Sequence of the target, phenazine biosynthesis protein PhzA from Pseudomonas fluorescens: MPGSLSSGGFNDHLELRRKNRATVDQYMRTNGEDRLRRHELFTPDGSGGSWNTETGEPLVFKGHAKLAALGVWLHQCFPDWQWHNVRVFETDNPNHFWVESDGRGTTRVPGYPEGYCENHYIHSFELDNGKITQNREFMNPFEQLRALGIPVPKIKREGIPAS

Sequence of the starting 84-residue minibinder: MTESERQALKEVAKEKRKALIKLILRILKSDDVTEEDRKKLIDAAKKLSEFLKNIPGLADEDDSDSDFYDEEVKELIKEVAKYE

This is the structural model for those sequences.
């Protein structure tokens, strides 16, 4: 095939990239009950969590036990969650991927009326030989309050302190 | 679900509850919250503090080892109550 010689250095990472990419794609296809087993895509000590919180401190769950529990919690609270408009960006590092997506679904949180959550996401994935070592999720956390019917008032620019 | 799985779910749920209450408190600290919204926000925070009692399988949990988490939530609810 034309260009096979020019792809020699590229091929050093090609199979690793394909293996890692397959895991990222599988993560972004987890819906419904598939989320109960999503932790299996991680290394045994891998972590996932929300990196942009209201305080700036990440909310991180490490290890299969906590990640599996997160999957149960997510399935109970967001039973039909789906990722949409998924765009995967490969980096120069074969073990590092960025993903842009939208997420949406019904919210069912005990004590609250059924609602709907819609948000925009960036996910950063670091992997080791096809397993996720770290997943960092970036999104607007106030959308969780809106989905529960909890008011998030507009920020009035004239009333916002300079500091 | 095993006891280990139940404990892990409890830990996740506690962290998620705390995060939501912190968001509510951030909103309550802003100026221009209407009285109607303020009442709804306070009510939401109180409901979230009871969140574990509403999750099937966790409703009868003995919270003997939750002093640290309950203490933080208690302090958050004390702060929320200032806006009543």

The binder's first helix ran from a hydrophobic target patch (L59, F61, L70, W73) bordered by K66, past target E54, to another patch around F142 and L145. Its second helix lay against the target loops carrying P110, Y112, I150 and P151. All structures and changes in binding described here were predicted, not measured.

## Mutant 1: L20S, N54Q

In the first helix, L20 grazed target Q144, L145 and L148; in the second, N54 rested on target P110. The pair was computed to be strongly unfavorable relative to the starting design, the current lead. No reliable complex emerged, possibly because serine removed hydrophobic bulk beside the target leucines.

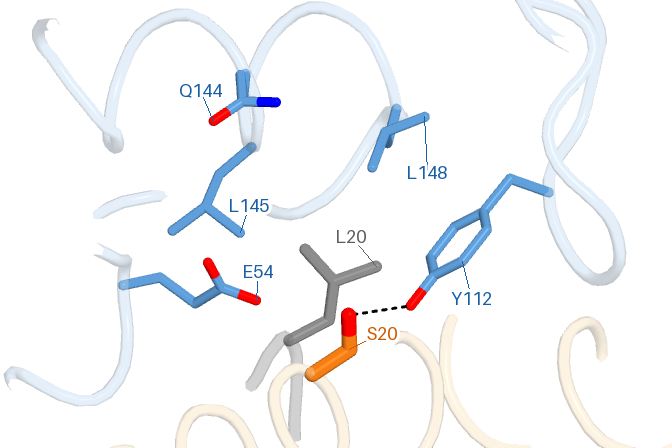
L20S, with the old side chain gray, the new one orange, and target residues including Q144, L145 and L148 blue. In every panel, a dashed line is a polar contact in that particular model; only those that persist from model to model count as bonds in the text.

## Mutant 2: K16F, A19L, F51M

K16 lay against target F61 and W73, A19 just reached target E54, and F51, in the second helix, met target V109 and P110. Together the mutations were computed to be highly unfavorable. The binder's placement was uncertain, and no single change could be blamed.

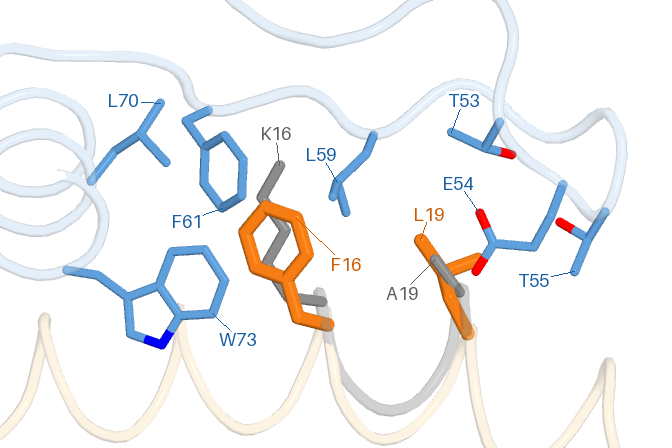
K16F and A19L near target E54, F61 and W73.

## Mutant 3: L9W, K40L

L9, early in the first helix, contacted target V72 and W73, while K40, in the second, touched target P151. The computed effect was very unfavorable, with no dependable pose. Tryptophan may have crowded the patch, although K40L could also have contributed.

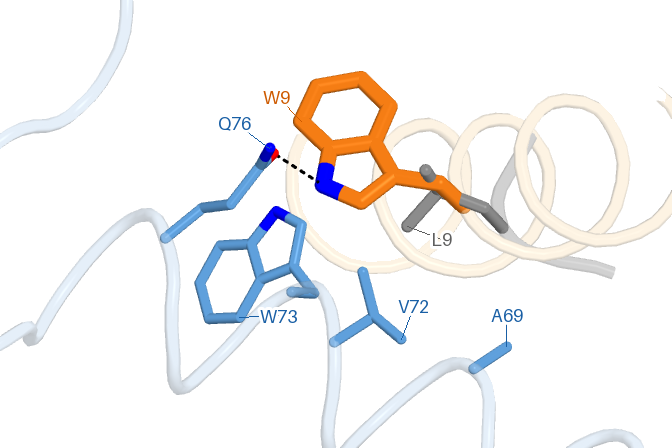
L9W beside target A69, V72, W73 and Q76.

## Mutant 4: L9S, D37L

Serine replaced the leucine on target V72 and W73, and leucine replaced a second-helix aspartate on target P151. This mutant was computed to be strongly unfavorable. Its geometry was unreliable, so loss of hydrophobic cover at position 9 was only a possible cause.

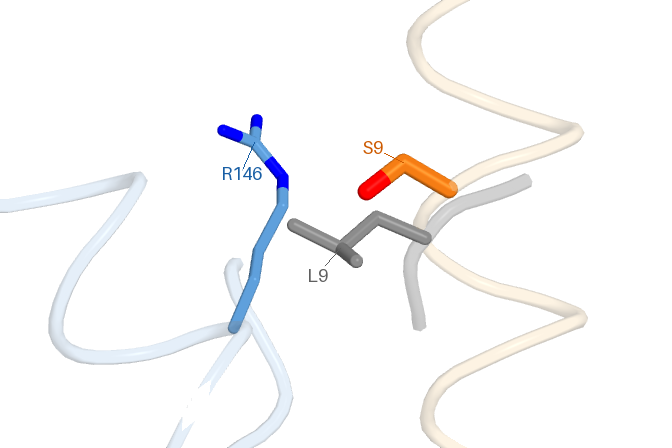
L9S with target R146, the old binder superimposed on the new pose.

## Mutant 5: V12I, K47Q, N54D

V12 nestled among target F61, A69, L70 and W73; K47 and N54 touched target Y112 and P110, respectively. The combination was computed to be sharply unfavorable and gave no trustworthy complex. Isoleucine may have overfilled a snug site, or the more negative second helix may have suited the target poorly.

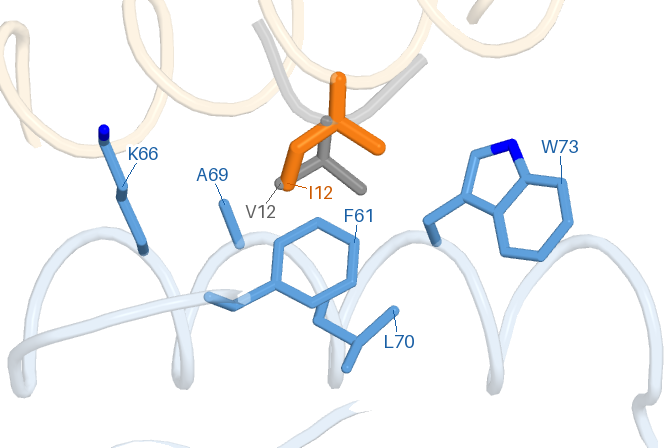
V12I amid target F61, A69, L70 and W73.

## Mutant 6: K16Q

Only the lysine against target F61 and W73 was changed. Glutamine was computed to be very unfavorable, leaving the pose in doubt. Its shorter hydrocarbon stretch and polar amide plausibly offered these aromatic rings less nonpolar surface.

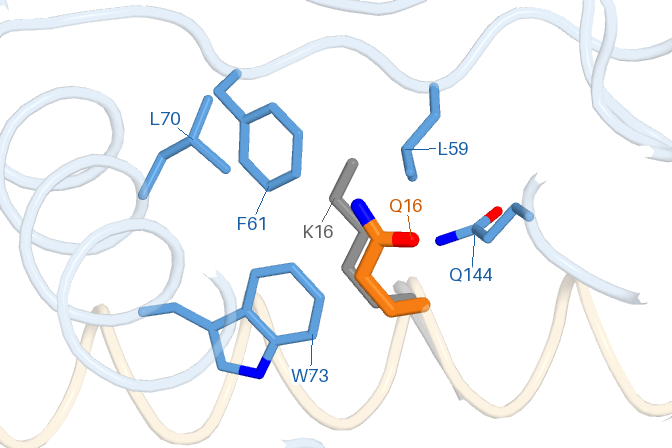
K16Q near target L59, F61, L70 and W73.

## Mutant 7: D37F

An aromatic ring replaced the aspartate adjoining target P151. A large unfavorable change was computed, and the binder could not be placed confidently. Aromatic rings often stack well on proline, and the contacts did not explain this result.

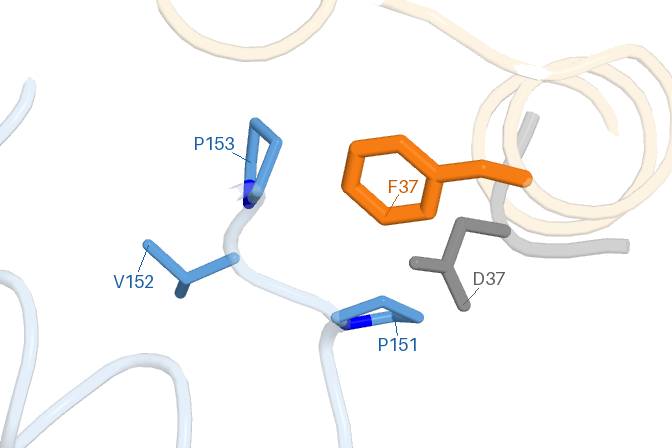
D37F alongside target P151, V152 and P153.

## Mutant 8: L48I

L48, which leaned on target Y112 from the second helix, became its isomer. The mutation was computed to be strongly unfavorable. No credible pose remained; branching nearer the backbone may have disturbed the helix or its fit against the tyrosine.

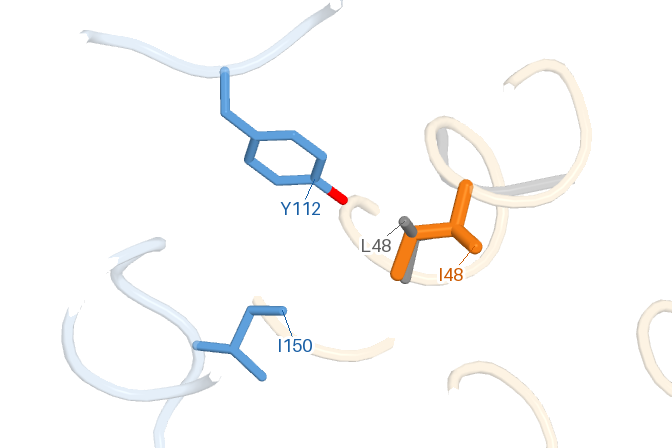
L48I with target Y112 and I150.

## Mutant 9: E11R

E11, in the first helix, formed a salt bridge with target K66. Reversing its charge was computed to be highly unfavorable. The resulting complex was uncertain, but repulsion from the lysine was a likely cause.

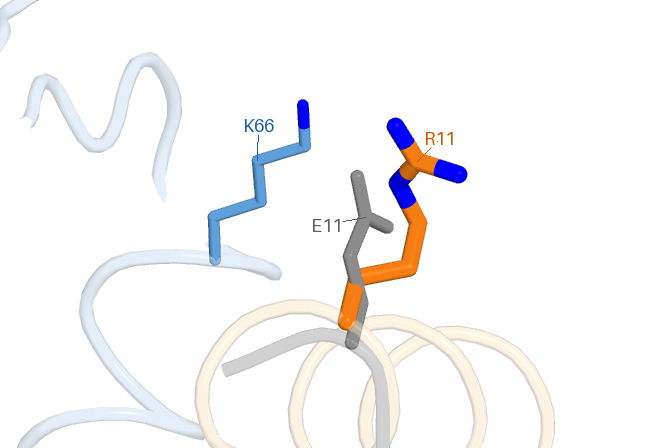
E11R and target K66.

## Mutant 10: A8P

A8, early in the first helix, lightly touched target A65 and A69. Proline was computed to be unfavorable, so the starting design remained the current lead. P8 settled against target A65 and binder D32 gained a salt bridge to target K156, but K22 lost target E54 and L23 lost target P141 and F142. Proline, lacking a backbone hydrogen-bond donor, may have distorted the helix.

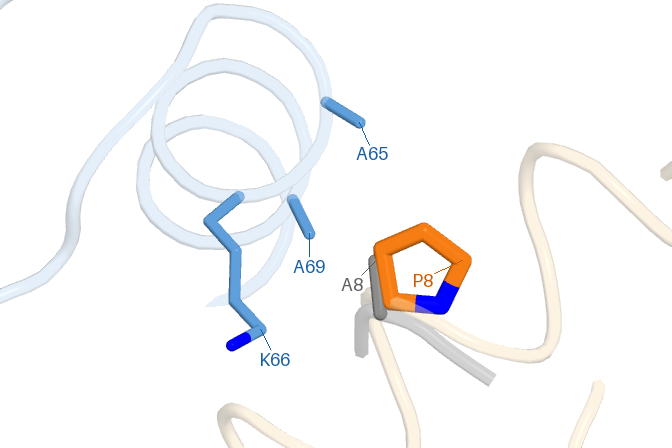
A8P beside target A65, K66 and A69.

## Mutant 11: A19E, K22R, I55V

A19 skimmed target E54, K22 lay against it, and I55, in the loop after the second helix, grazed target Q76. The set was computed to be favorable, and this mutant became the current lead. E19 hydrogen-bonded to target Q144, against which binder L20 now packed. R22 kept the E54 contact, V55 brushed target Q76 and P110, and F51 lost target V109. The new hydrogen bond may have helped, but no mutation was tested alone.

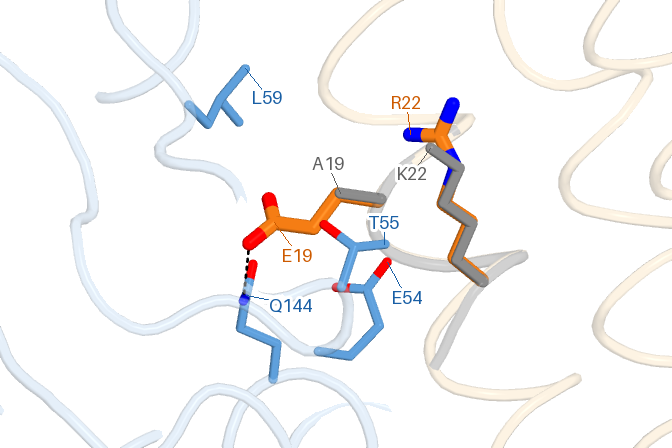
K22R and A19E with target E54, T55, L59 and Q144.

## Mutant 12: L23K, I27V, P56A

Late in the first helix, L23 contacted target E54, P141, F142 and L145, and I27 met target F142, V152 and P153. The loop residue P56 touched target Q76. These mutations were computed to be strongly unfavorable against the new lead. K23 hydrogen-bonded to target Q144 and kept L145, V27 retained only target P153, and the A56 backbone hydrogen-bonded to target Q76. These polar gains probably could not offset the lost hydrophobic packing around target F142.

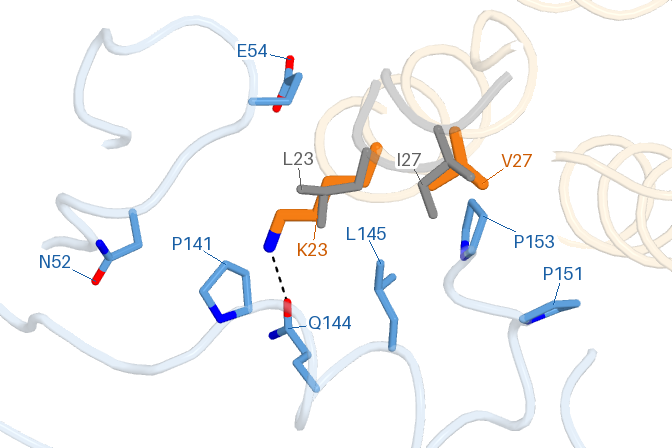
L23K and I27V near target P141, Q144, L145 and P153.

## Mutant 13: A8D

Aspartate replaced the alanine in marginal contact with target A65 and A69. Computed to be favorable, the mutation joined the current lead. D8 formed a salt bridge with target K66, while binder E19 gained contact with target T53 and a hydrogen bond to the E54 backbone. Unlike proline, aspartate presumably complemented the lysine's charge while preserving the helix.

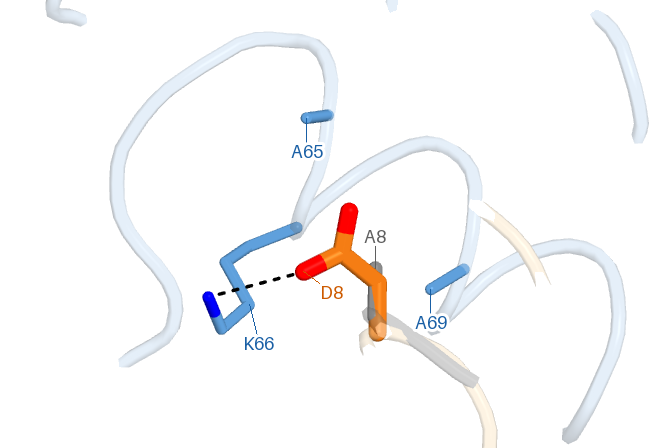
A8D beside target A65, K66 and A69.

## Mutant 14: E15L, K16D

Midway along the first helix, E15 rested on target L59, and K16 on target F61 and W73. The computed change was very unfavorable, and no reliable pose was found. A short, charged aspartate probably suited the aromatic patch poorly, though the effect of E15L was not separated.

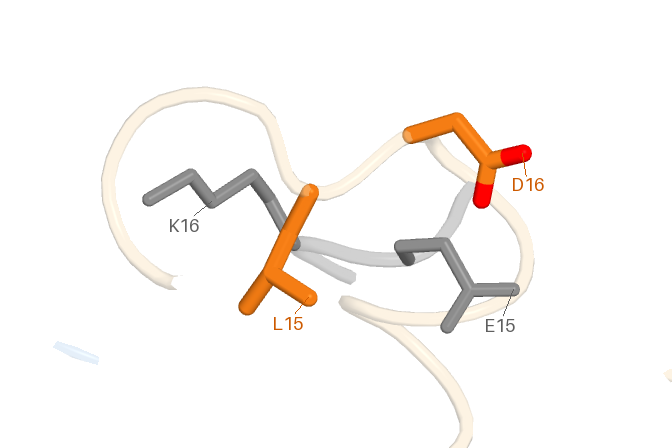
K16D and E15L, with the old binder superimposed on the new pose and no target residue near enough to draw.

## Mutant 15: K16V, E19L

K16 contacted target F61 and W73, while E19 touched target T53 and hydrogen-bonded to the E54 backbone. The pair was computed to be unfavorable and was not kept. V16 reached only W73, and L19 kept T53 but lost the hydrogen bond. Binder R22 gained a salt bridge to target E54, yet L23 lost target F142 and L145. Valine may have been too short, or the polar anchor at 19 may have mattered.

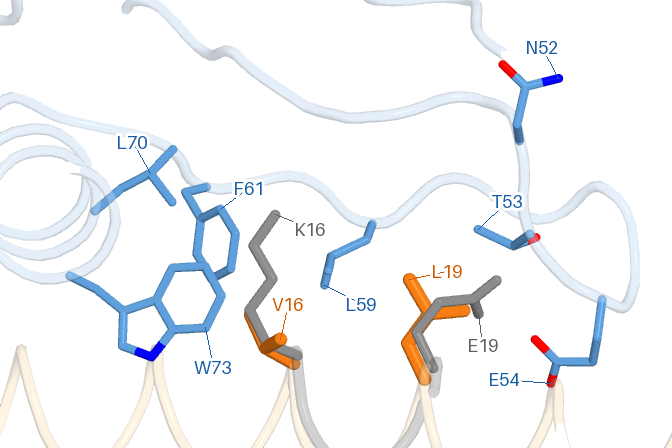
K16V and E19L near target T53, E54, F61 and W73.

## Mutant 16: K16F, F51M

In the current lead, K16 lay against target F61 and W73, and F51 had also come to rest on W73. The two mutations were computed to be favorable and were retained. F16 packed against target W73, and M51 spanned target W73 and P110, plausibly giving the tryptophan a better nonpolar surround. Both mutations had appeared in mutant 2, suggesting that their effect depended on omitting A19L, on the mutations acquired since, or on both.

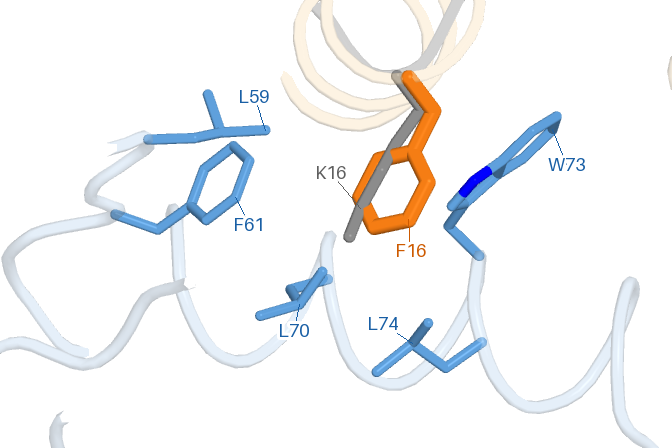
K16F among target L59, F61, L70, W73 and L74.

## The final design and the target's preferences

Mutant 16 was the best design, carrying A8D, K16F, A19E, K22R, F51M and I55V. Its complex was predicted with confidence and computed to be far more favorable than the start.

Final sequence: MTESERQDLKEVAKEFRKELIRLILRILKSDDVTEEDRKKLIDAAKKLSEMLKNVPGLADEDDSDSDFYDEEVKELIKEVAKYE

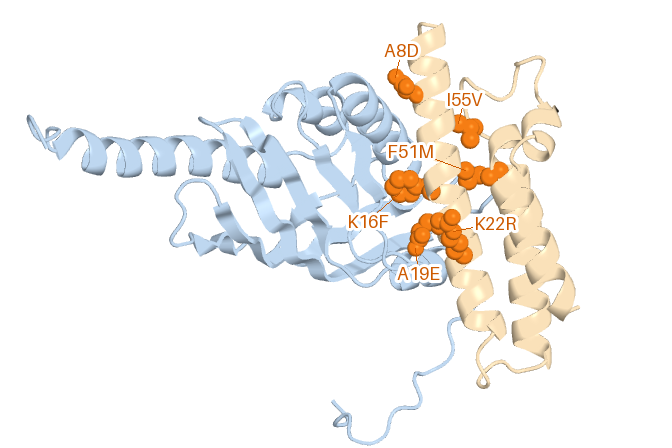
The final complex, with the target pale blue, the binder pale orange and the mutated side chains as orange spheres.

The predictions favored acidic residues at binder positions 8 and 11, facing target K66, and nonpolar L9, V12, F16 and M51 around target W73. Further along, they favored a hydrogen-bonding glutamate at 19, with R22 and R26 beside target E54, and full-sized hydrophobic residues at 23 and 27 against target F142. On the second helix, they preferred leucine to isoleucine at 48, against target Y112, and aspartate to phenylalanine at 37, beside target P151. Support for the new residues at 16, 19, 22, 51 and 55 came only from combinations.

Other single changes to avoid, by these predictions, were proline at 8, arginine at 11 and glutamine at 16. Combinations that shortened residue 16, put leucine at 19, or introduced polar side chains at 9, 20 or 23 were also disfavored.